# Nanobody changes against a MarR-type helix-turn-helix protein

The starting design is a nanobody modelled against a largely helical surface of an HTH marR-type domain-containing protein from Levilactobacillus. Every structure and effect described here is computed, not measured.

Target sequence: MGMEFAFKNGIRGFSQRLHEVIDQLDDTDLGLLQVLLDIAVNPDQEITFKAIGEQLAVTPKELDHILMRLEHFGLITWQADPVQVAK

Starting design: QVQLQESGGGLVQAGGSLRLSCAASGTILSIPIMGWYRQAPGKERELVASIRSSGRAKYADSVKGRFTISRDNAKNTVYLQMNSLKPEDTAVYYCAVWALIDDGGLLLRRYWGQGTQVTVSS

This is the structural model for those sequences.
């Protein structure tokens, strides 16, 4: 199952949303966001869910909870809209 | 590229005050969190205080009531007002930020300053 990172309102919208919810985020949340953004910029880098969890020192269950929280806050999504090749 | 420039460290007598400043420069979209860490010889680096872009601050227990962190978002600058200084506050103080940047895409990066020495004499 692939993870898809998307900006709902572009880069400026992501920055605005991050600042709106920043009080609810800790260093582990930010560390995960750093990794997800790096993957989006460099898709050739293969990194597994397990490797991310080890890097952040969290269990797979904890990692899933962080992902669901970040999605709830509107910072990431992997099911917002179907990906289409549009022209 | 983000660079952090610290200033304001130095030698002070116990009971005295110092104000540290750290300005972030470079191509920066925004800075969600700014903060100060310190490291005394033989000790691990520890958080002293951090402040979110909202203005919400966090402090180490050892400095609560004596230190105040603030930020100027227009200048991308964070300040640490240190009052009632004790010899135990002697350390190298490091500015750190989490910054959003645009470098071939949106990135979130943690940057550190070079450190500024604070020495509190008894």
């Amino acid at each position: 199952m692939g993870m898809e990172f998307a900006f709902k309102n572009g880069i400026r919208g992501f920055s605005q949303r991050l600042h709106e919810v920043i009080d609810q985020l800790d260093d582990t949340d930010l560390g995960l966001l750093q990794v997800l953004l790096d993957i989006a910029v460099n898709p050739d880098q293969e990194i597994t869910f397990k490797a991310i969890g080890e890097q952040l020192a969290v269990t797979p269950k904890e990692l899933d909870h962080i992902l669901m929280r970040l999605e709830h806050f509107g910072l990431i999504t992997w099911q917002a809209d179907p990906v289409q090749v549009a022209k | 590229q983000v660079q952090l420039q610290e200033s304001g460290g130095g030698l002070v007598q116990a009971g005295g005050s110092l104000r540290l400043s750290c300005a972030a420069s470079g191509t920066i979209l925004s800075i969600p969190i700014m903060g100060w860490y310190r490291q005394a010889p033989g000790k691990e680096r520890e958080l002293v205080a951090s402040i979110r872009s909202s203005g919400r601050a966090k402090y180490a227990d050892s400095v609560k009531g004596r230190f105040t962190i603030s930020r100027d978002n227009a200048k991308n600058t964070v300040y640490l007002q240190m009052n009632s200084l004790k010899p135990e506050d002697t350390a190298v103080y490091y500015c750190a930020v989490w910054a959003l940047i645009d470098d071939g895409g949106l990135l979130l990066r943690r940057y550190w300053g070079q450190g500024t020495q604070v020495t509190v004499s008894s």

Numbering is sequential along each chain, not by an antibody scheme. The binder's CDR1 and CDR2 lie along the target's Ser15 to Leu25. CDR3 covers hydrophobic target residues including Phe14, Leu30, Leu37 and Val41, and forms salt bridges with the target's Asp27 and Asp38.

## Val53, Tyr56, Thr100 and Tyr108

This variant has valine in place of Ser53, tyrosine in place of Arg56, threonine in place of Leu100 and tyrosine in place of Leu108. The serine and arginine hydrogen-bond to the target's His19 and Asp23 backbone, respectively, while the leucines cover its hydrophobic surface.

The combination seems to hurt predicted binding badly. No reliable pose emerges, and no single change can be blamed.

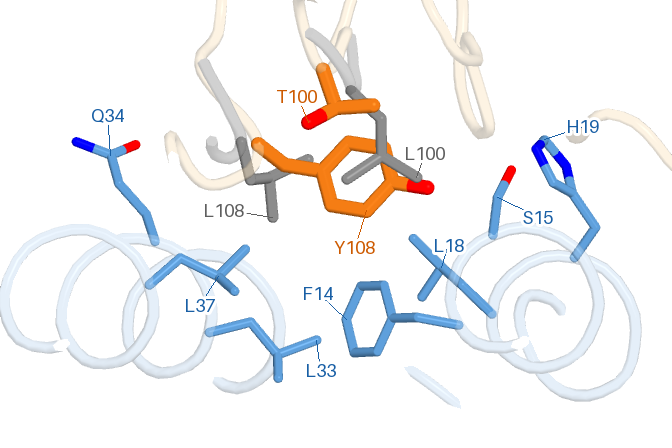
The binder's Tyr108 and Thr100, laid onto the earlier pose near target Phe14, Leu18, Leu33 and Gln34, with old side chains gray, new ones orange and target residues blue. Each close-up shows one of several predicted models, with close polar atoms joined by dashes; some don't hold up in repeat predictions, and the text doesn't count them.

## Asn54, Phe100, Lys109 and Asn110

Here the binder has asparagine in place of Ser54, phenylalanine in place of Leu100, lysine in place of Arg109 and asparagine in place of Arg110. The old residues contact the target's Asp23, Phe14 to Leu18, Asp38 and Asp27, respectively.

These changes strongly disfavor modelled binding. The pose is uncertain, perhaps because several anchors change at once.

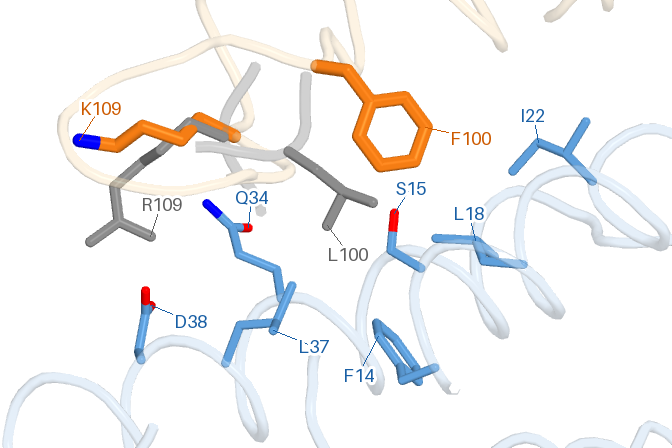
The binder's Phe100 and Lys109 with target Phe14, Leu18 and Asp38.

## Phe107

This variant has phenylalanine in place of Leu107, a CDR3 residue resting against the target's Val41.

Predicted binding increases, and this becomes the best design so far. The ring keeps the same partner and may cover it more fully.

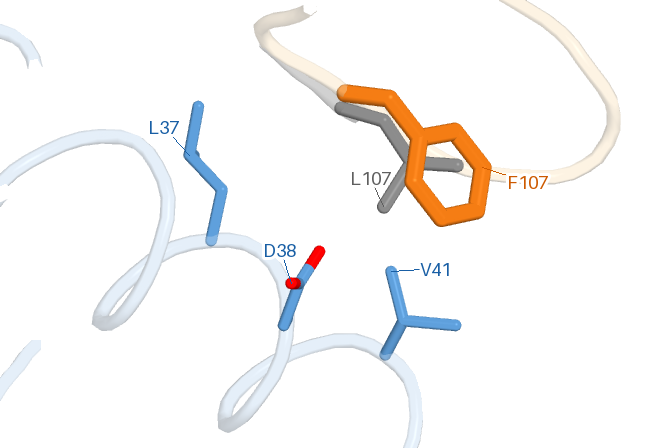
The binder's Phe107 with target Leu37, Asp38 and Val41.

## Ile106

The change is isoleucine in place of Leu106, which touches the target's Ile11, Phe14 and Leu37.

Set against the best design so far, the variant is computed to bind less well and is dropped. Isoleucine keeps the first two contacts but loses Leu37, possibly because branching nearer the backbone alters its reach.

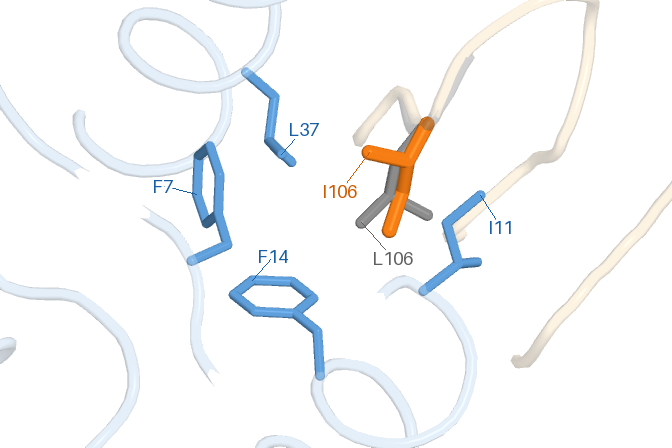
The binder's Ile106 with target Ile11, Phe14 and Leu37.

## Ile100

This variant has isoleucine in place of Leu100, which now lies against the target's Phe14 and Ser15.

It seems to hurt predicted binding and is not kept. Isoleucine touches the target's Ser15 and Leu18 but misses Phe14. Although CDR1 gains contacts with the target's His19, leucine's shape appears to suit this spot better.

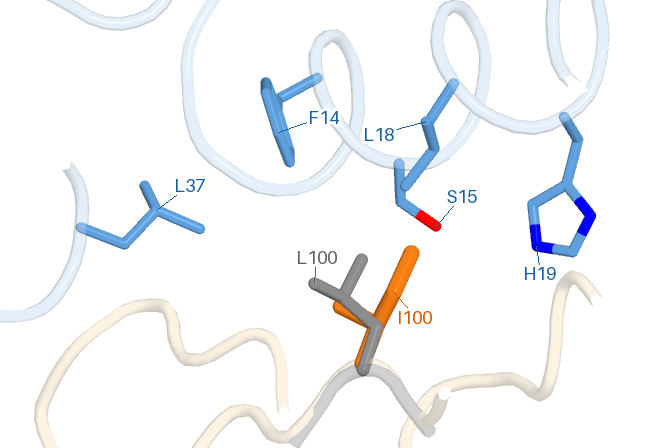
The binder's Ile100 with target Phe14, Ser15 and Leu18.

## Phe100

With phenylalanine in place of Leu100, a ring replaces the side chain touching the target's Phe14 and Ser15.

The change disfavors modelled binding and is dropped. The ring contacts only the target's Leu18, and the binder's Ser30 and Ser53 lose hydrogen bonds. The extra bulk may shift the neighboring loops.

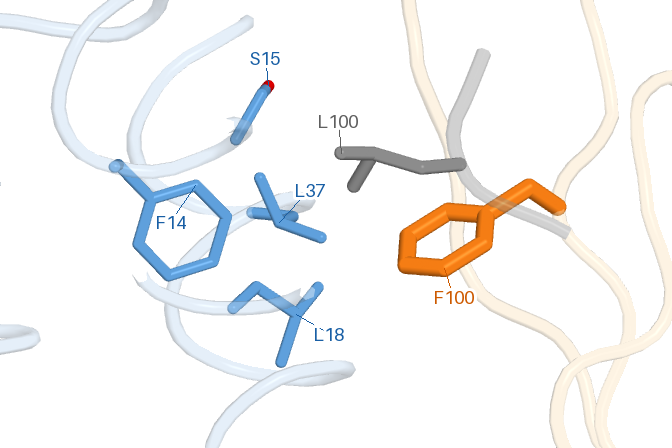
The binder's Phe100 with target Phe14, Ser15 and Leu18.

## Leu110

Here the binder has leucine in place of Arg110, the salt-bridge partner of the target's Asp27.

Predicted binding decreases, so arginine stays. Leucine only grazes the target's Gln34, and the binder's Trp98 also loses a hydrogen bond to Asp27. Losing both links to this aspartate plausibly explains the drop.

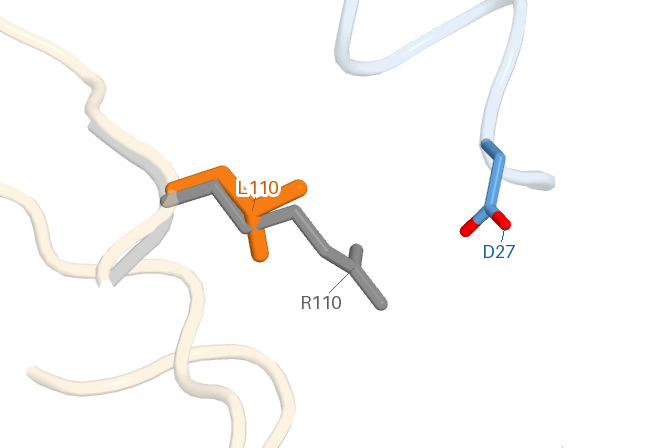
The binder's Leu110 with target Asp27.

## Arg100

This variant has arginine in place of Leu100, the neighbor of the target's Phe14 and Ser15.

It is computed to be far inferior to the best design so far, with no dependable pose. A long, charged side chain probably fits poorly into this mostly nonpolar patch.

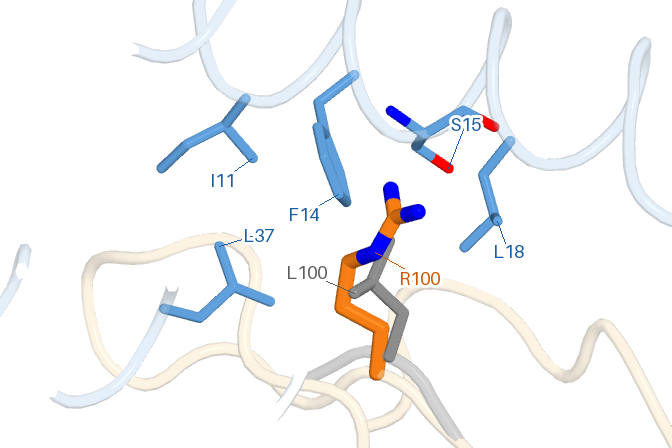
The binder's Arg100, laid onto the earlier pose near target Phe14, Ser15 and Leu18.

## Met29, Arg30, Asp32 and Trp52

The changes are methionine in place of Leu29, arginine in place of Ser30, aspartate in place of Pro32 and tryptophan in place of Arg52. The first two old residues contact the target's Ser15, the proline its Leu18 and Ile22, and the arginine its Ile22, Asp23 and Leu25 backbone.

Together they seem to hurt predicted binding greatly and are discarded. The binder's Arg30 and Trp52 form hydrogen bonds, but Asp32 misses the target's Leu18 and the binder's Leu100 loses both partners. A charge beside hydrophobic residues may contribute, though this variant cannot isolate it.

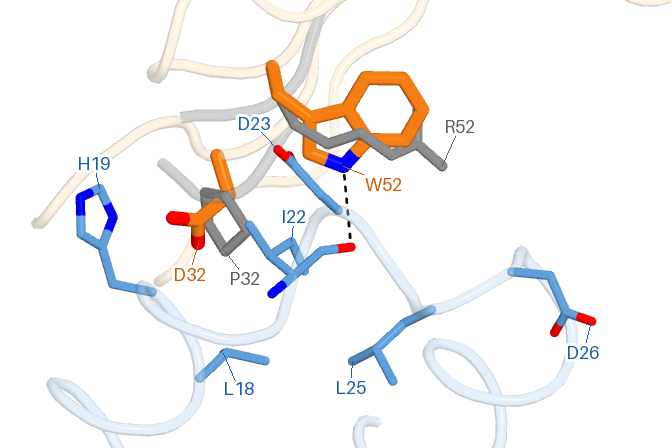
The binder's Trp52 and Asp32 with target Leu18, Ile22, Asp23 and Leu25.

## Val53

This variant has valine in place of Ser53, which hydrogen-bonds to the target's His19.

The influence on modelled binding is about neutral, and serine stays. Valine rests against the histidine while the binder's Ser30 gains a hydrogen bond to it, which may offset the one lost.

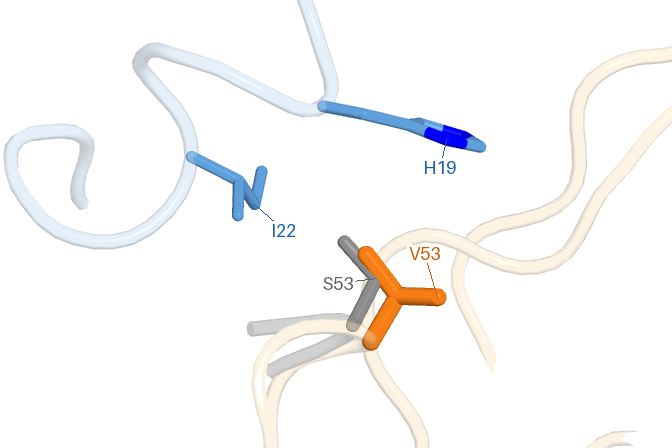
The binder's Val53 with target His19 and Ile22.

## Leu32

The change is leucine in place of Pro32, a CDR1 residue touching the target's Leu18 and Ile22.

Predicted binding increases, making this the best design so far, with Phe107 retained. Leucine keeps both contacts and adds the target's His19, while the binder's Ser30 switches its hydrogen bond from Ser15 to that histidine. The longer nonpolar side chain probably fills this helix face better.

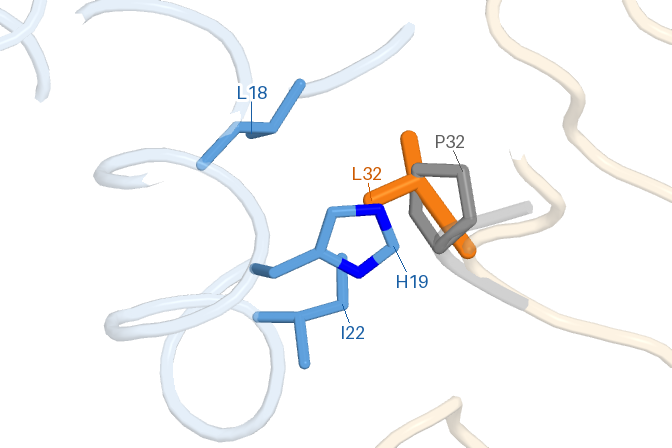
The binder's Leu32 with target Leu18, His19 and Ile22.

## Val33, Ile53, Leu107 and Asn110

This variant has valine in place of Ile33, isoleucine in place of Ser53, leucine in place of Phe107 and asparagine in place of Arg110. The old residues contact the target's Ile22 and Leu30, His19, Val41, and Asp27, respectively.

It is computed to bind better than the best design so far, and all four changes carry forward. The binder's Val33 keeps only Ile22, Leu107 still meets Val41, and Ile53 and Asn110 make only glancing contact. These sparser contacts do not explain the gain, but the Asp27 salt bridge is evidently dispensable in this combination.

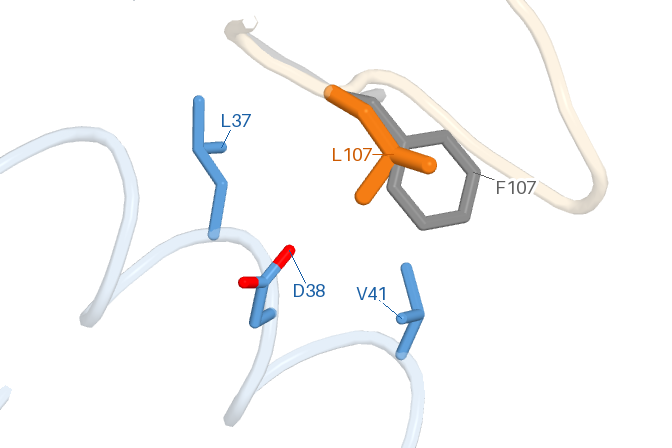
The binder's Leu107 with target Leu37, Asp38 and Val41.

## Tyr32, Phe53, Ala54 and Arg110

Here the binder has tyrosine in place of Leu32, phenylalanine in place of Ile53, alanine in place of Ser54 and arginine in place of Asn110. The leucine spans the target's Leu18, His19 and Ile22, the serine hydrogen-bonds to its Asp23, and the other two make little contact.

The set seems to hurt predicted binding severely and is dropped. The binder's Tyr32 adds hydrogen bonds to the target's Ser15 and the Asp27 salt bridge returns, but Ala54 has no steady partner. The lost bond to Asp23, or two rings crowding His19, could be responsible.

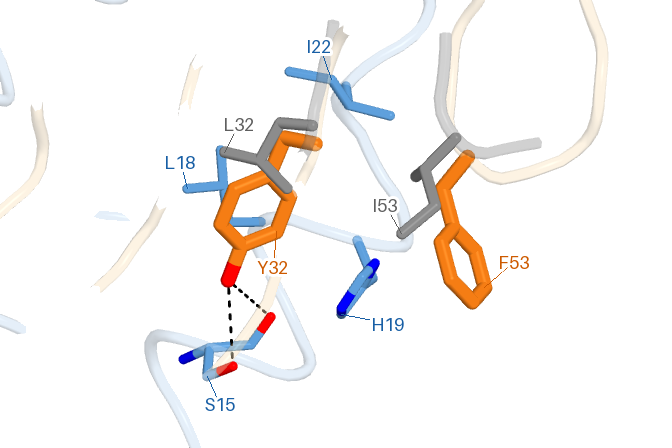
The binder's Tyr32 and Phe53 with target Ser15, Leu18, His19 and Ile22.

## Arg30

This variant has arginine in place of Ser30, which hydrogen-bonds to the target's His19.

The change strongly disfavors modelled binding and is not kept. Arginine merely brushes the target's Ser15 and His19, and the binder's Leu32 loses contact with the histidine. A small polar residue probably fits here more easily.

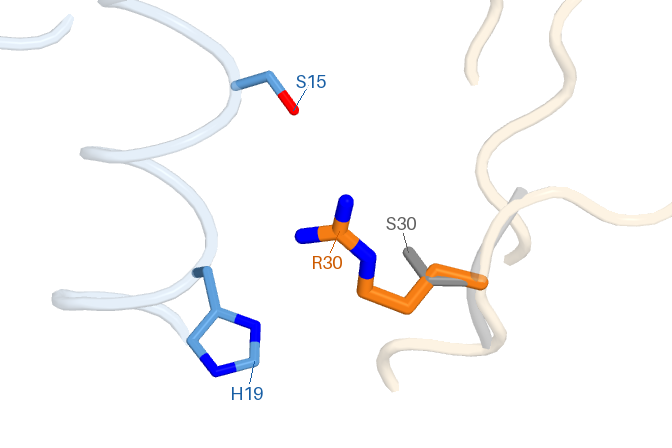
The binder's Arg30 with target Ser15 and His19.

## Arg98

The change is arginine in place of Trp98, which hydrogen-bonds to the target's Asp27 and lies against its Leu30 and Gln34.

Predicted binding decreases sharply, so tryptophan stays. Arginine keeps only Leu30, and the binder's Leu32 and Val33 lose the target's Ile22, although its Arg52 gains a salt bridge to Asp27. Tryptophan's broad ring likely helps seat the whole interface.

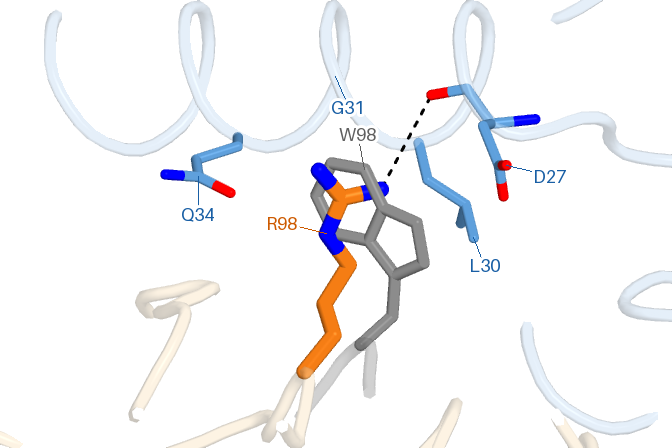
The binder's Arg98 with target Asp27, Leu30 and Gln34.

## Phe32, Thr53, Gln54 and Arg104

This variant has phenylalanine in place of Leu32, threonine in place of Ile53, glutamine in place of Ser54 and arginine in place of Gly104. The leucine covers the target's Leu18, His19 and Ile22, and the serine bonds to its Asp23. The isoleucine skims its His19 and Ile22, and the glycine its Val41.

It is computed to be far inferior to the best design so far and is discarded. The binder's Thr53 and Gln54 hydrogen-bond to the target's His19, but the Ser54 bond to Asp23 and the Trp98 bond to Asp27 disappear. An aromatic at 32 again coincides with losing Ser54, so their effects cannot be separated.

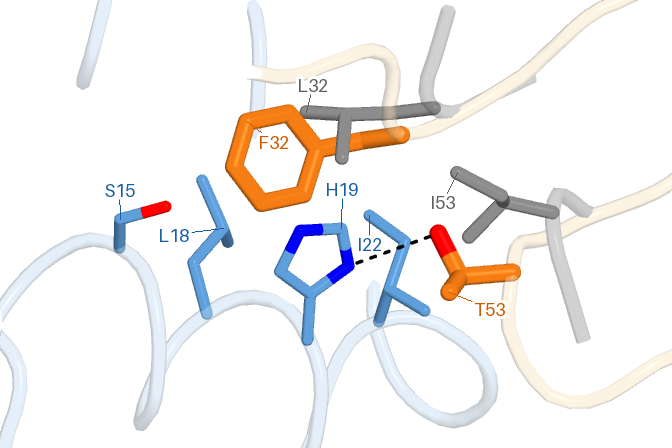
The binder's Phe32 and Thr53 with target Ser15, Leu18, His19 and Ile22.

## The resulting design

The overall best design has leucine in place of Pro32, valine in place of Ile33, isoleucine in place of Ser53 and asparagine in place of Arg110, with position 107 back to leucine. Its interface is confidently modelled, and it is predicted to bind far better than the start.

Final sequence: QVQLQESGGGLVQAGGSLRLSCAASGTILSILVMGWYRQAPGKERELVASIRISGRAKYADSVKGRFTISRDNAKNTVYLQMNSLKPEDTAVYYCAVWALIDDGGLLLRNYWGQGTQVTVSS

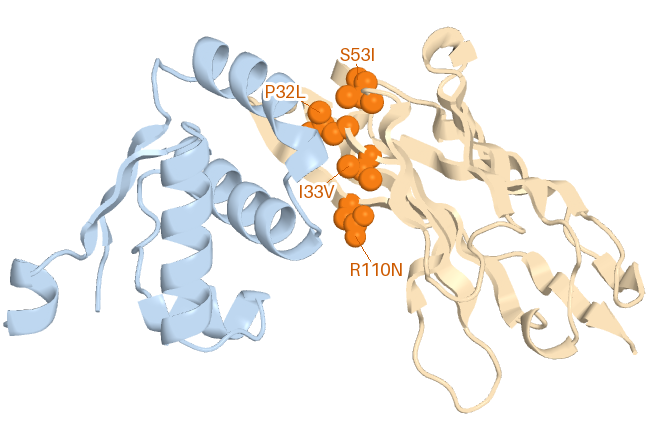
The whole final complex, with the target pale blue, the binder pale orange and side chains that differ from the start as orange spheres.

## What this target wants from a binder

The predictions favor well-fitted nonpolar side chains along the target's helices. The clearest cases are the binder's Leu32 against Leu18, His19 and Ile22, Trp98 against Leu30 and Gln34, Leu100 near Leu18, and Leu106 against Ile11 and Phe14. Binder position 107 accepts leucine or phenylalanine beside the target's Val41, and Leu108 covers the target's Leu30, Leu33 and Gln34.

Among polar contacts, the predictions favor a small residue at binder position 30, where serine bonds to the target's His19. The best design also links Ser54 to the target's Asp23, Arg52 to its Leu25 backbone, Tyr37 and Trp98 to its Asp27, and Arg109 to its Asp38, though most of these links are not tested alone. Binder position 53 tolerates aliphatic residues, and the need for arginine at 110 appears to depend on context.

The predictions argue against arginine at binder positions 30, 98 and 100, isoleucine at 100 or 106, phenylalanine at 100, and leucine at 110. Aromatic or acidic residues at 32 and replacements for Ser54 are also suspect, though they appear only alongside other changes.